The target was the ribosomal processing cysteine protease Prp from Aminomonas paucivorans.

Target sequence: MTSVRLFLEAGELVGLEAQGHAGFAPRGRDIVCAAVSVLVQTLELGMEDVIREPSLRIQCDPRKALRRVIWKRSDDPRVTALGETIRLALKAVAEAHPKQVCIVEVERDEANS

Starting antibody Fv, numbered sequentially along each chain: VH: EVQLQQSGPELVKPGASVKMSCKASGYFIEERSTHWVKQKPGQGLEWIGYIHAFFGLIKYNEKFKGKATLTSDKSSSTAYMELSSLTSEDSAVYYCARARLMDYWGQGTLVTVSA VL: DIVMTQSPATLSVTPGDRVSLSCRASQSISKELHWYRQKSHESPRLLIKYISYLESGIPSRFSGSGSGSDFTLSINSVEPEDVGVYYCQNKGPDGATFGSGTKLEIK

In silico complex, binder last:
């Protein structure tokens, strides 16, 4: 089971928190977890290496199988486009595989992190 | 906590090769790029290259192409650098560092090339 | 190739002083200017990213500024623990170039 919290500000993605061992999933039977892992890693690659958003923070705690990617809301249309693309893809995976992926959307103030 | 633990000092002869390691704890090596940096005694820092194992991305400073080879092992969460055809100019401390911005560094591996 | 020139090479100060370390690029650069400190017998540590963004855990007495080819790291009240060599770095898509370094010493 992989849980993903999507952090929103005024409907715009400003981060996510993934919980579950996508990288530790049993071999060959966790294609859904692999899809989530690729989407999260692609978000990180795009934000860090392509856009190079200065406010980006990536936090990982392997003991809790937790990965958090957050940034300050930005007027950069590249950030908006990447964020919306990954958000839609993650929601589609979760809708197709509700027993394996749970997604909730949280306004930034409620996340208070 | 994030830590990068590097392998111990190496004393090697000219013409040989050396392979050093950089073990990640507090995160998985394939999740972030690993950068390598050279520092000769009493001198500044020189970037060697990086590897991002998840995406299979590897880049080298042109000066180190053919000299350095970067690999990693997912199961042990360890990045490696091999230096070939060693000369006295390769005597230095070699650091590994996490991510594009090098936010965490290993303690360094001293390589001494001596006849 | 971009050359990063730092000045002064050595700066000797008294605790409590406000100090500024200069970094000049050989050509105009965008936002890819970062600062590291290396204490004696230690590995470098990231202090400031993207000119002015303070890395987590770095004291607020540190700040960064600049644009174009001229950049500055400032410490508004130097403490004895701030001793070390400070490097600026320009990072591009395929590489990084570190500056020559400024050694900060306490009198």
């Amino acid at each position: 089971m992989t849980s993903v919290r999507l952090f929103l500000e005024a409907g715009e993605l400003v981060g996510l928190e993934a919980q579950g061992h996508a990288g530790f999933a049993p071999r060959g039977r966790d294609i859904v977890c692999a899809a989530v892992s690729v989407l999260v890693q692609t978000l990180e690659l795009g934000m860090e290496d392509v856009i190079r958003e200065p406010s980006l923070r990536i936090q990982c705690d392997p003991r809790k199988a937790l990965r958090r990617v957050i940034w300050k809301r930005s007027d950069d249309p590249r950030v908006t486009a990447l964020g919306e693309t990954i958000r839609l893809a993650l929601k589609a995976v979760a809708e197709a595989h509700p027993k394996q992926v749970c997604i909730v959307e949280v306004e930034r103030d409620e996340a208070n992190s | 906590e994030v830590q990068l633990q590097q392998s111990g000092p190496e004393l090697v002869k000219p013409g040989a090769s050396v392979k050093m390691s950089c073990k990640a704890s507090g995160y998985f090596i394939e999740e972030r790029s690993t950068h390598w940096v050279k520092q000769k005694p009493g001198q500044g820092l020189e970037w060697i290259g990086y590897i991002h194992a998840f995406f299979g991305l590897i880049k080298y400073n042109e000066k180190f192409k053919g000299k350095a080879t970067l690999t990693s092992d997912k199961s042990s969460s360890t990045a490696y650098m091999e230096l070939s055809s060693l000369t006295s100019e390769d005597s230095a401390v070699y650091y590994c560092a996490r991510a594009r911005l090098m936010d965490y560094w290993g303690q360094g591996t001293l390589v001494t090339v001596s006849a | 190739d971009i050359v990063m020139t730092q000045s002064p090479a050595t700066l000797s100060v008294t605790p409590g002083d406000r100090v500024s370390l200069s970094c000049r690029a050989s050509q105009s650069i965008s936002k890819e200017l970062h600062w590291y400190r290396q204490k004696s017998h230690e590995s470098p540590r990231l202090l400031i990213k993207y000119i002015s963004y303070l890395e987590s855990g770095i004291p607020s007495r540190f700040s960064g500024s600049g644009s174009g080819s001229d950049f500055t790291l400032s410490i508004n009240s130097v403490e004895p623990e701030d001793v070390g060599v400070y490097y600026c770095q320009n990072k591009g898509p395929d590489g990084a170039t570190f500056g020559s370094g400024t050694k900060l010493e306490i009198k």

All structures and effects on binding were computed, not measured.

Following heavy-chain Y27D/F28Y and light-chain Y53N, the target was predicted to be bound worse than by the starting design, which remained the running best. In CDR-H1, F28 had rested against target P62 and Y27 had grazed it, while Y53 in CDR-L2 had covered target P54. The variant could not be placed reliably, but more polar side chains may have suited these nonpolar prolines less well.

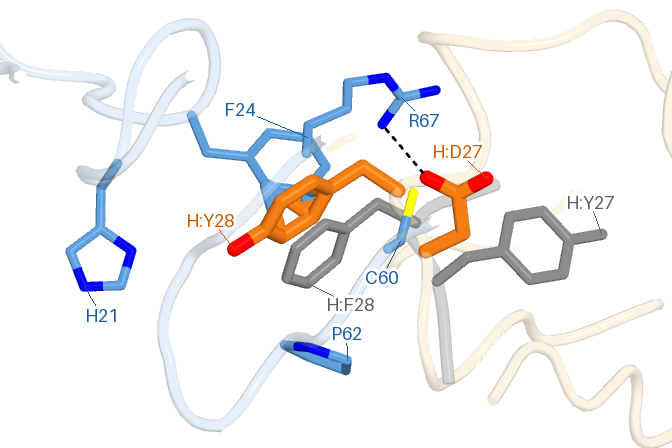
Heavy-chain Y27D/F28Y near target F24, C60 and P62, with old side chains gray, new ones orange and target residues blue. The close-ups each come from a single predicted structure, whose polar contacts are dashed; the description keeps to bonds found in a majority of the models.

Relative to the running best, light-chain E32S was predicted to bind far worse. This CDR-L1 glutamate had formed a salt bridge with target R52. No dependable pose emerged, but serine is short and neutral, so the lost charge pairing was the likely cause.

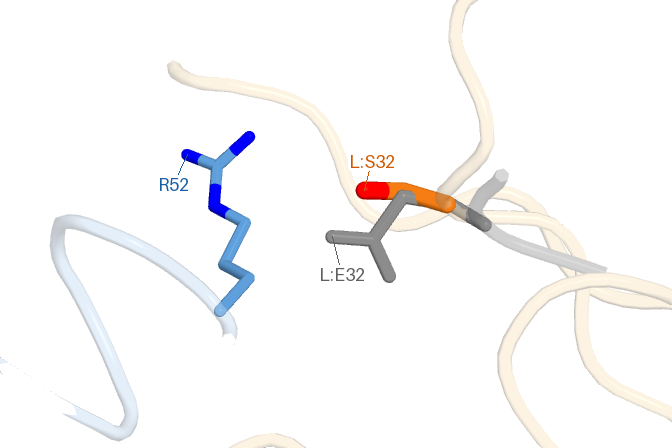
Light-chain E32S beside target R52.

Heavy-chain F54M/F55Y/L57N modified CDR-H2, and predicted affinity fell. F54 had lain against V38 and Q41 of a target helix, F55 against Q41 and L45, and L57 at the edge of L45. Added polarity may have suited this largely nonpolar surface poorly, although the pose was uncertain and no single mutation could be blamed.

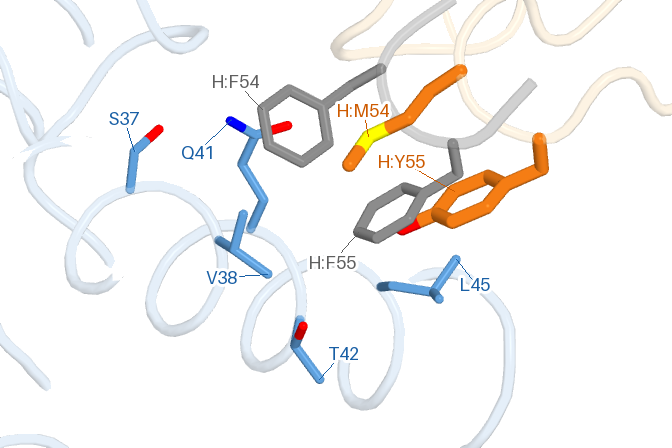
Heavy-chain F54M/F55Y near target V38, Q41 and L45.

In the model, heavy-chain R32N/F55H with light-chain K31Y appeared to leave the binder far worse at binding. Heavy-chain R32 had paired with target E48 and leaned on I58, and F55 had covered target Q41 and L45. Light-chain K31 had hydrogen-bonded to the backbone of target I51 and R52. All three sites changed character together, and no trustworthy pose showed which mattered.

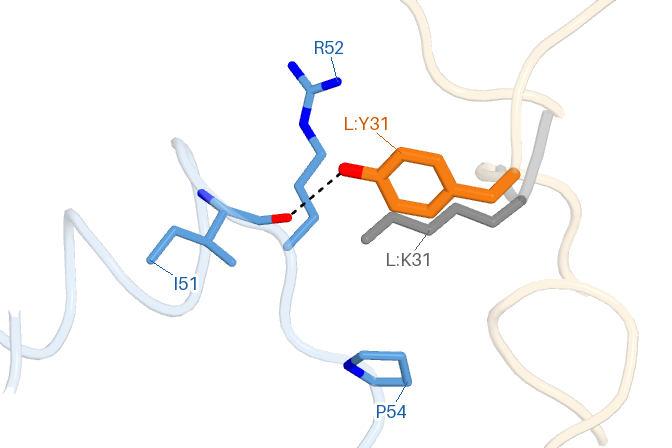
Light-chain K31Y near target I51, R52 and P54.

As for heavy-chain F55I, predicted binding stayed about where it was, and the mutation was not kept. Isoleucine retained target L45 but lost Q41. Among other shifts, heavy-chain F28 moved from target P62 to R27, and heavy-chain E30 gained a salt bridge with that arginine. A hydrophobic side chain without a ring thus seemed sufficient at position 55.

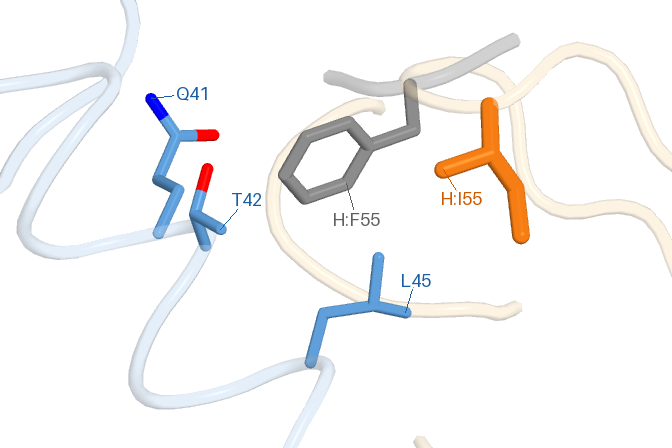
Heavy-chain F55I beside target Q41, T42 and L45.

Following heavy-chain L101V, the target was predicted to be bound better, and this variant became the running best. Neither side chain at this CDR-H3 position touched the target consistently. Light-chain E32 gained close contact with target R52, while heavy-chain R100 lost it with target D49. The smaller, branched valine may have adjusted the loop, but the contacts did not clearly explain the gain.

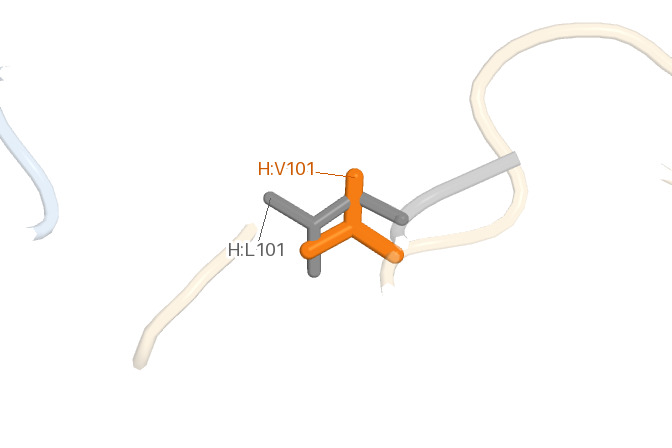
Heavy-chain L101V, with no target residue near enough to be drawn.

Relative to the running best, heavy-chain R32H was expected to bind about the same and was not retained. Histidine gave up the salt bridge with target E48, stayed against I58 and hydrogen-bonded to R67. The bridge therefore seemed replaceable when the side chain still reached the target strands.

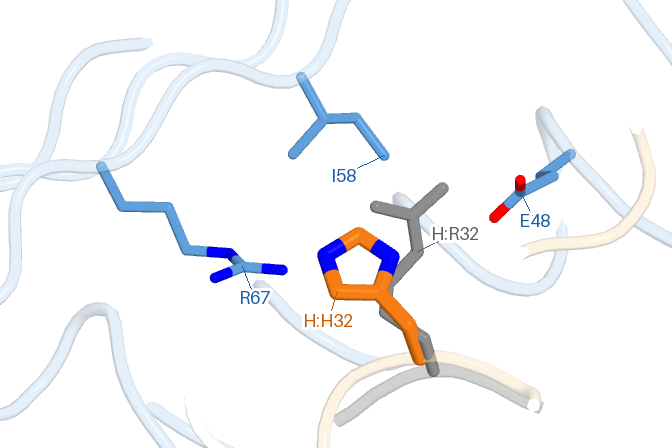
Heavy-chain R32H among target E48, I58 and R67.

Heavy-chain F28S/F55L and light-chain Y53K came next, and computed affinity fell sharply. Three rings were removed: F28 from target F24, F55 from target Q41 and L45, and Y53 from target P54. The new pose was unreliable. Since isoleucine had been tolerated at position 55, the polar replacements were the more plausible causes, though neither was isolated.

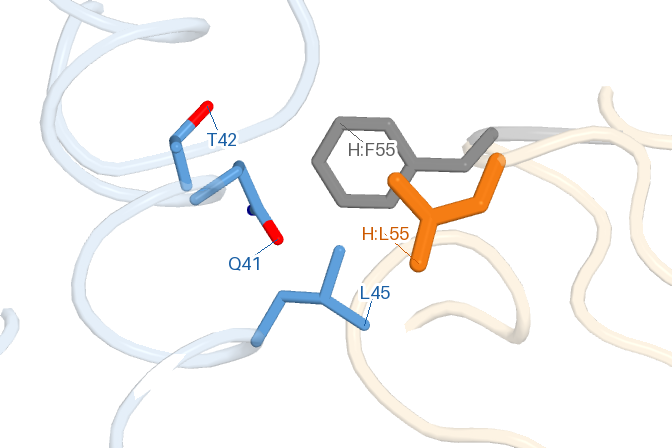
Heavy-chain F55L near target Q41 and L45, with the variant laid onto the earlier design's pose.

In the model, heavy-chain A99P with light-chain Y50K/Y53F appeared to leave the binder far worse at binding. A99 had only brushed target E48, whereas Y50 had lain against target R52 and P54, and Y53 against P54. Lysine could have been repelled by R52, and proline could have strained CDR-H3, but no reliable pose supported either explanation.

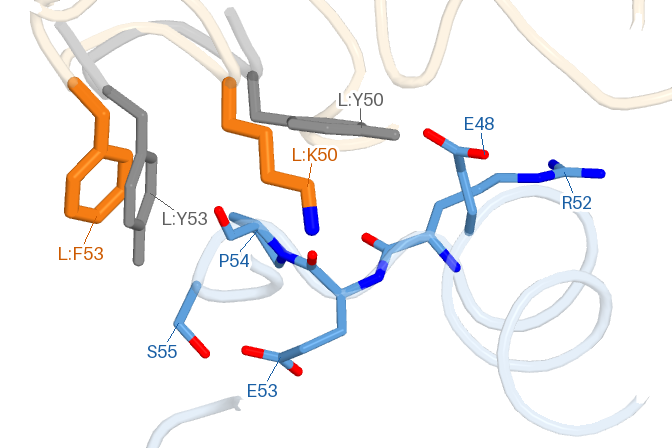
Light-chain Y50K/Y53F near target R52 and P54, with the variant laid onto the earlier design's pose.

When it came to light-chain E32D, predicted binding improved, and the mutation joined the running best. Aspartate preserved both the close contact and the salt bridge with target R52, and heavy-chain R100 gained a bridge with target D49. Taken with the serine result, this suggested that the negative charge mattered and that a shorter acid let the neighbouring charges pair better.

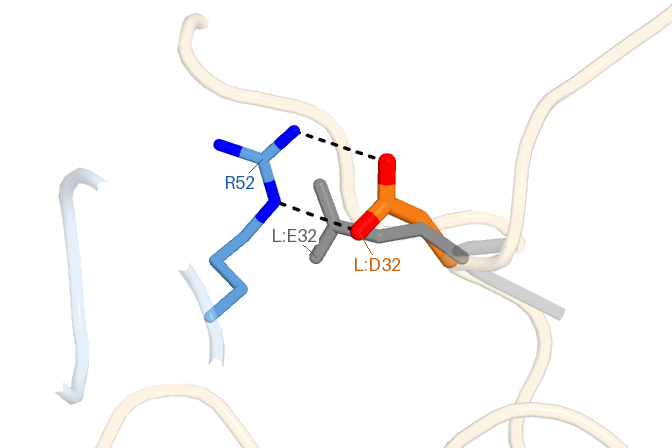
Light-chain E32D beside target R52.

Following light-chain K91R, the target was predicted to be bound about as well as by the running best, which stayed unchanged. This CDR-L3 mutation conserved the charge, and neither residue made lasting contact with the target.

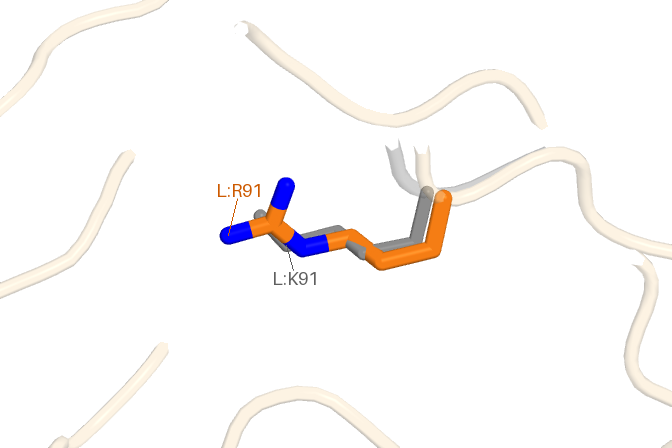
Light-chain K91R, with no target residue near enough to be drawn.

Relative to the running best, light-chain D32E/K49W/Y53M was predicted to bind far worse. It reversed the favorable shortening opposite target R52 and removed the ring from target P54. It also put a bulky tryptophan at a framework position that had only skimmed target P54 and L56. Crowding was possible, but the variant could not be positioned with confidence.

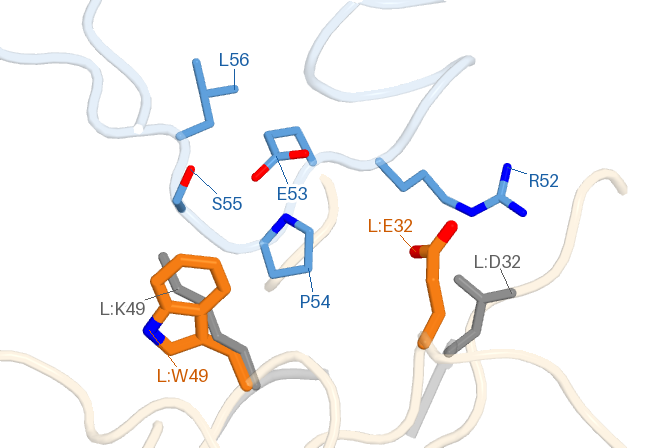
Light-chain D32E/K49W near target R52, P54 and L56, with the variant laid onto the earlier design's pose.

Heavy-chain R100G modified CDR-H3, and predicted affinity fell. Arginine had bridged to target D49 and lain against R52, whereas glycine offered only a backbone hydrogen bond to target E48. Light-chain K31 also came close to the like charge of R52. The arginine's contacts apparently outweighed any repulsion it felt from R52.

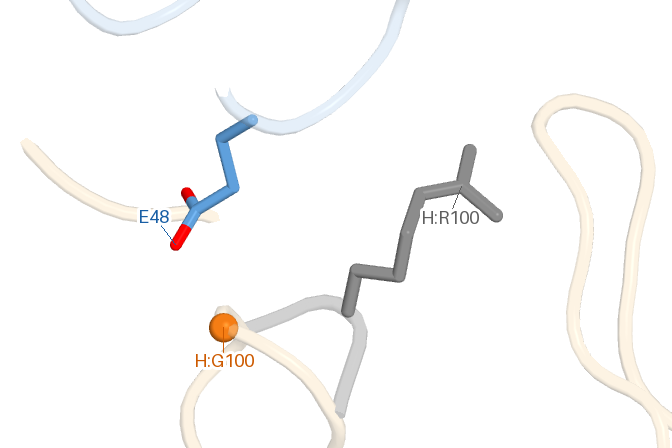
Heavy-chain R100G near target E48, with the old binder laid onto the new pose.

In the model, heavy-chain L57F appeared to leave binding essentially unchanged, and it was not adopted at this step. Both residues rested on target L45, so the larger ring seemed to add little. Elsewhere, heavy-chain Y27 gained contact with target C60 and heavy-chain E30 lost it with target A25.

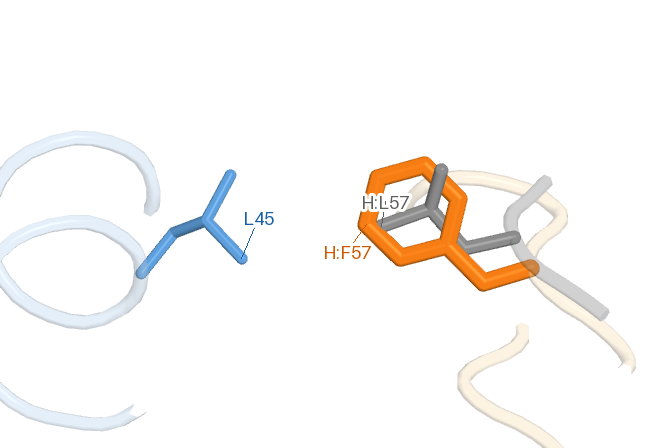
Heavy-chain L57F beside target L45.

As for heavy-chain Y27G/R32G/A99P, predicted binding got worse. Positions 27 and 99 remained marginal contacts, but G32 lost both target E48 and I58. Heavy-chain E31 also slipped from target F24 and R67, although heavy-chain F28 and R100 gained contacts. Unlike histidine, glycine left nothing against I58, which may have contributed, as may the altered flexibility of both loops.

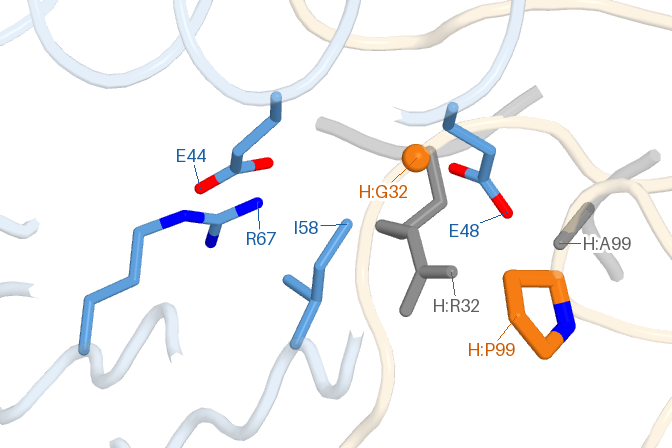
Heavy-chain R32G/A99P near target E48, I58 and R67.

Following heavy-chain S33R/L57F and light-chain K91R, the target was predicted to be bound better, and all three mutations entered the running best. In CDR-H1, S33 had made no stable contact, whereas R33 reached target D49 in a salt bridge. Heavy-chain R100 also settled against target E48. F57 only grazed target L45, and R91 still lacked steady contact. Those two mutations had each been neutral alone, which pointed to the new bridge, although S33R was not tested separately.

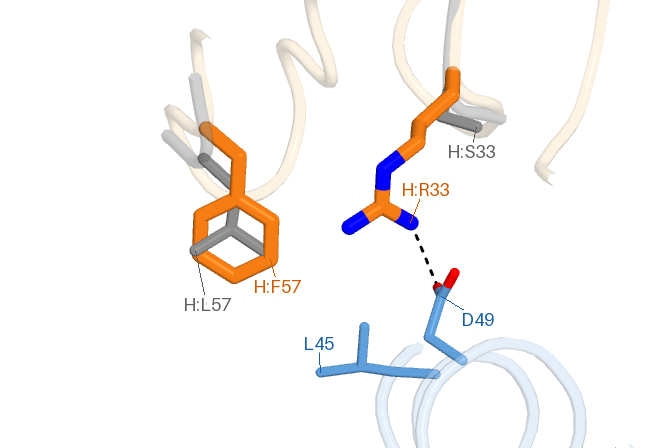
Heavy-chain S33R/L57F near target D49 and L45.

Relative to the running best, heavy-chain G26R/Y27M/F54Y was expected to bind worse. Y54 kept target V38 and Q41 and added hydrogen bonds to S37 and the V38 backbone. However, positions 26 and 27 lost touch with the target around C60, and heavy-chain E31 left target Q41. The extra hydrogen bonds apparently did not compensate.

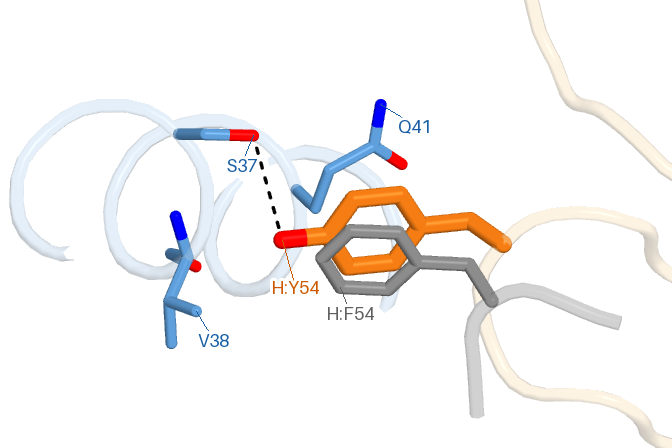
Heavy-chain F54Y beside target S37, V38 and Q41.

Heavy-chain E31Q/F54W and light-chain D32W were introduced together, and computed affinity fell. W54 extended its contact to target S37. Q31 and W32 still touched target R67 and R52, respectively, but neither could form the former salt bridge, and light-chain K31 lost its hold on target I51 and R52. Added bulk seemed a poor substitute for these polar interactions, though their separate contributions were unresolved.

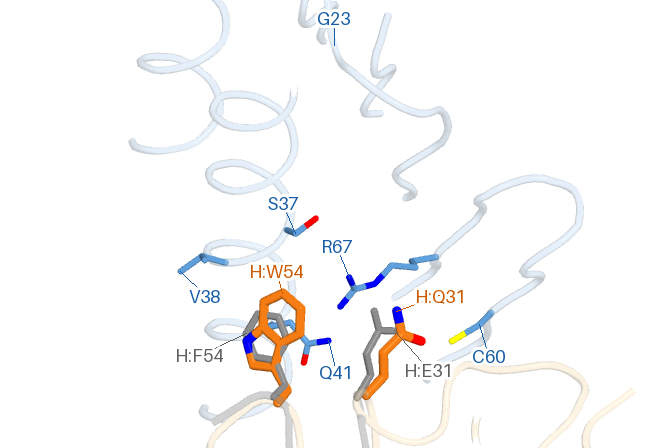
Heavy-chain E31Q/F54W near target S37, V38, Q41 and R67.

The best design overall carried heavy-chain S33R/L57F/L101V and light-chain E32D/K91R. It had a confidently modelled interface and was predicted to bind far better than the starting design.

Final sequence: VH: EVQLQQSGPELVKPGASVKMSCKASGYFIEERRTHWVKQKPGQGLEWIGYIHAFFGFIKYNEKFKGKATLTSDKSSSTAYMELSSLTSEDSAVYYCARARVMDYWGQGTLVTVSA VL: DIVMTQSPATLSVTPGDRVSLSCRASQSISKDLHWYRQKSHESPRLLIKYISYLESGIPSRFSGSGSGSDFTLSINSVEPEDVGVYYCQNRGPDGATFGSGTKLEIK

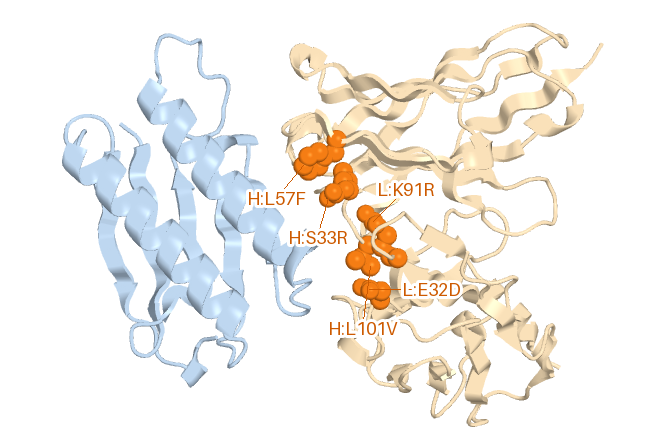
The final complex, with the target pale blue, the binder pale orange and side chains differing from the start as orange spheres.

The predictions favored complementary charges flanked by hydrophobic contacts. Target R52 called for an acid at light-chain 32, preferably aspartate, with light-chain K31 bonding to the adjacent backbone. The acidic pair E48 and D49 was best met by heavy-chain R32, R33 and R100, although histidine served at 32, and target R67 paired with heavy-chain E31.

Around these charges, the favored designs kept heavy-chain F54 and a hydrophobic residue at 55 on the V38, Q41 and L45 helix face. They also kept heavy-chain Y27 and F28 on the F24, C60 and P62 patch, and light-chain Y50 and Y53 over target P54. Valine was preferred to leucine at heavy-chain 101, despite making no steady contact. The predictions argued most directly against neutralizing light-chain 32 or stripping the side chain from heavy-chain 100. Less certainly, because those mutations came in groups, they disfavored replacing the contacting rings with small or charged residues.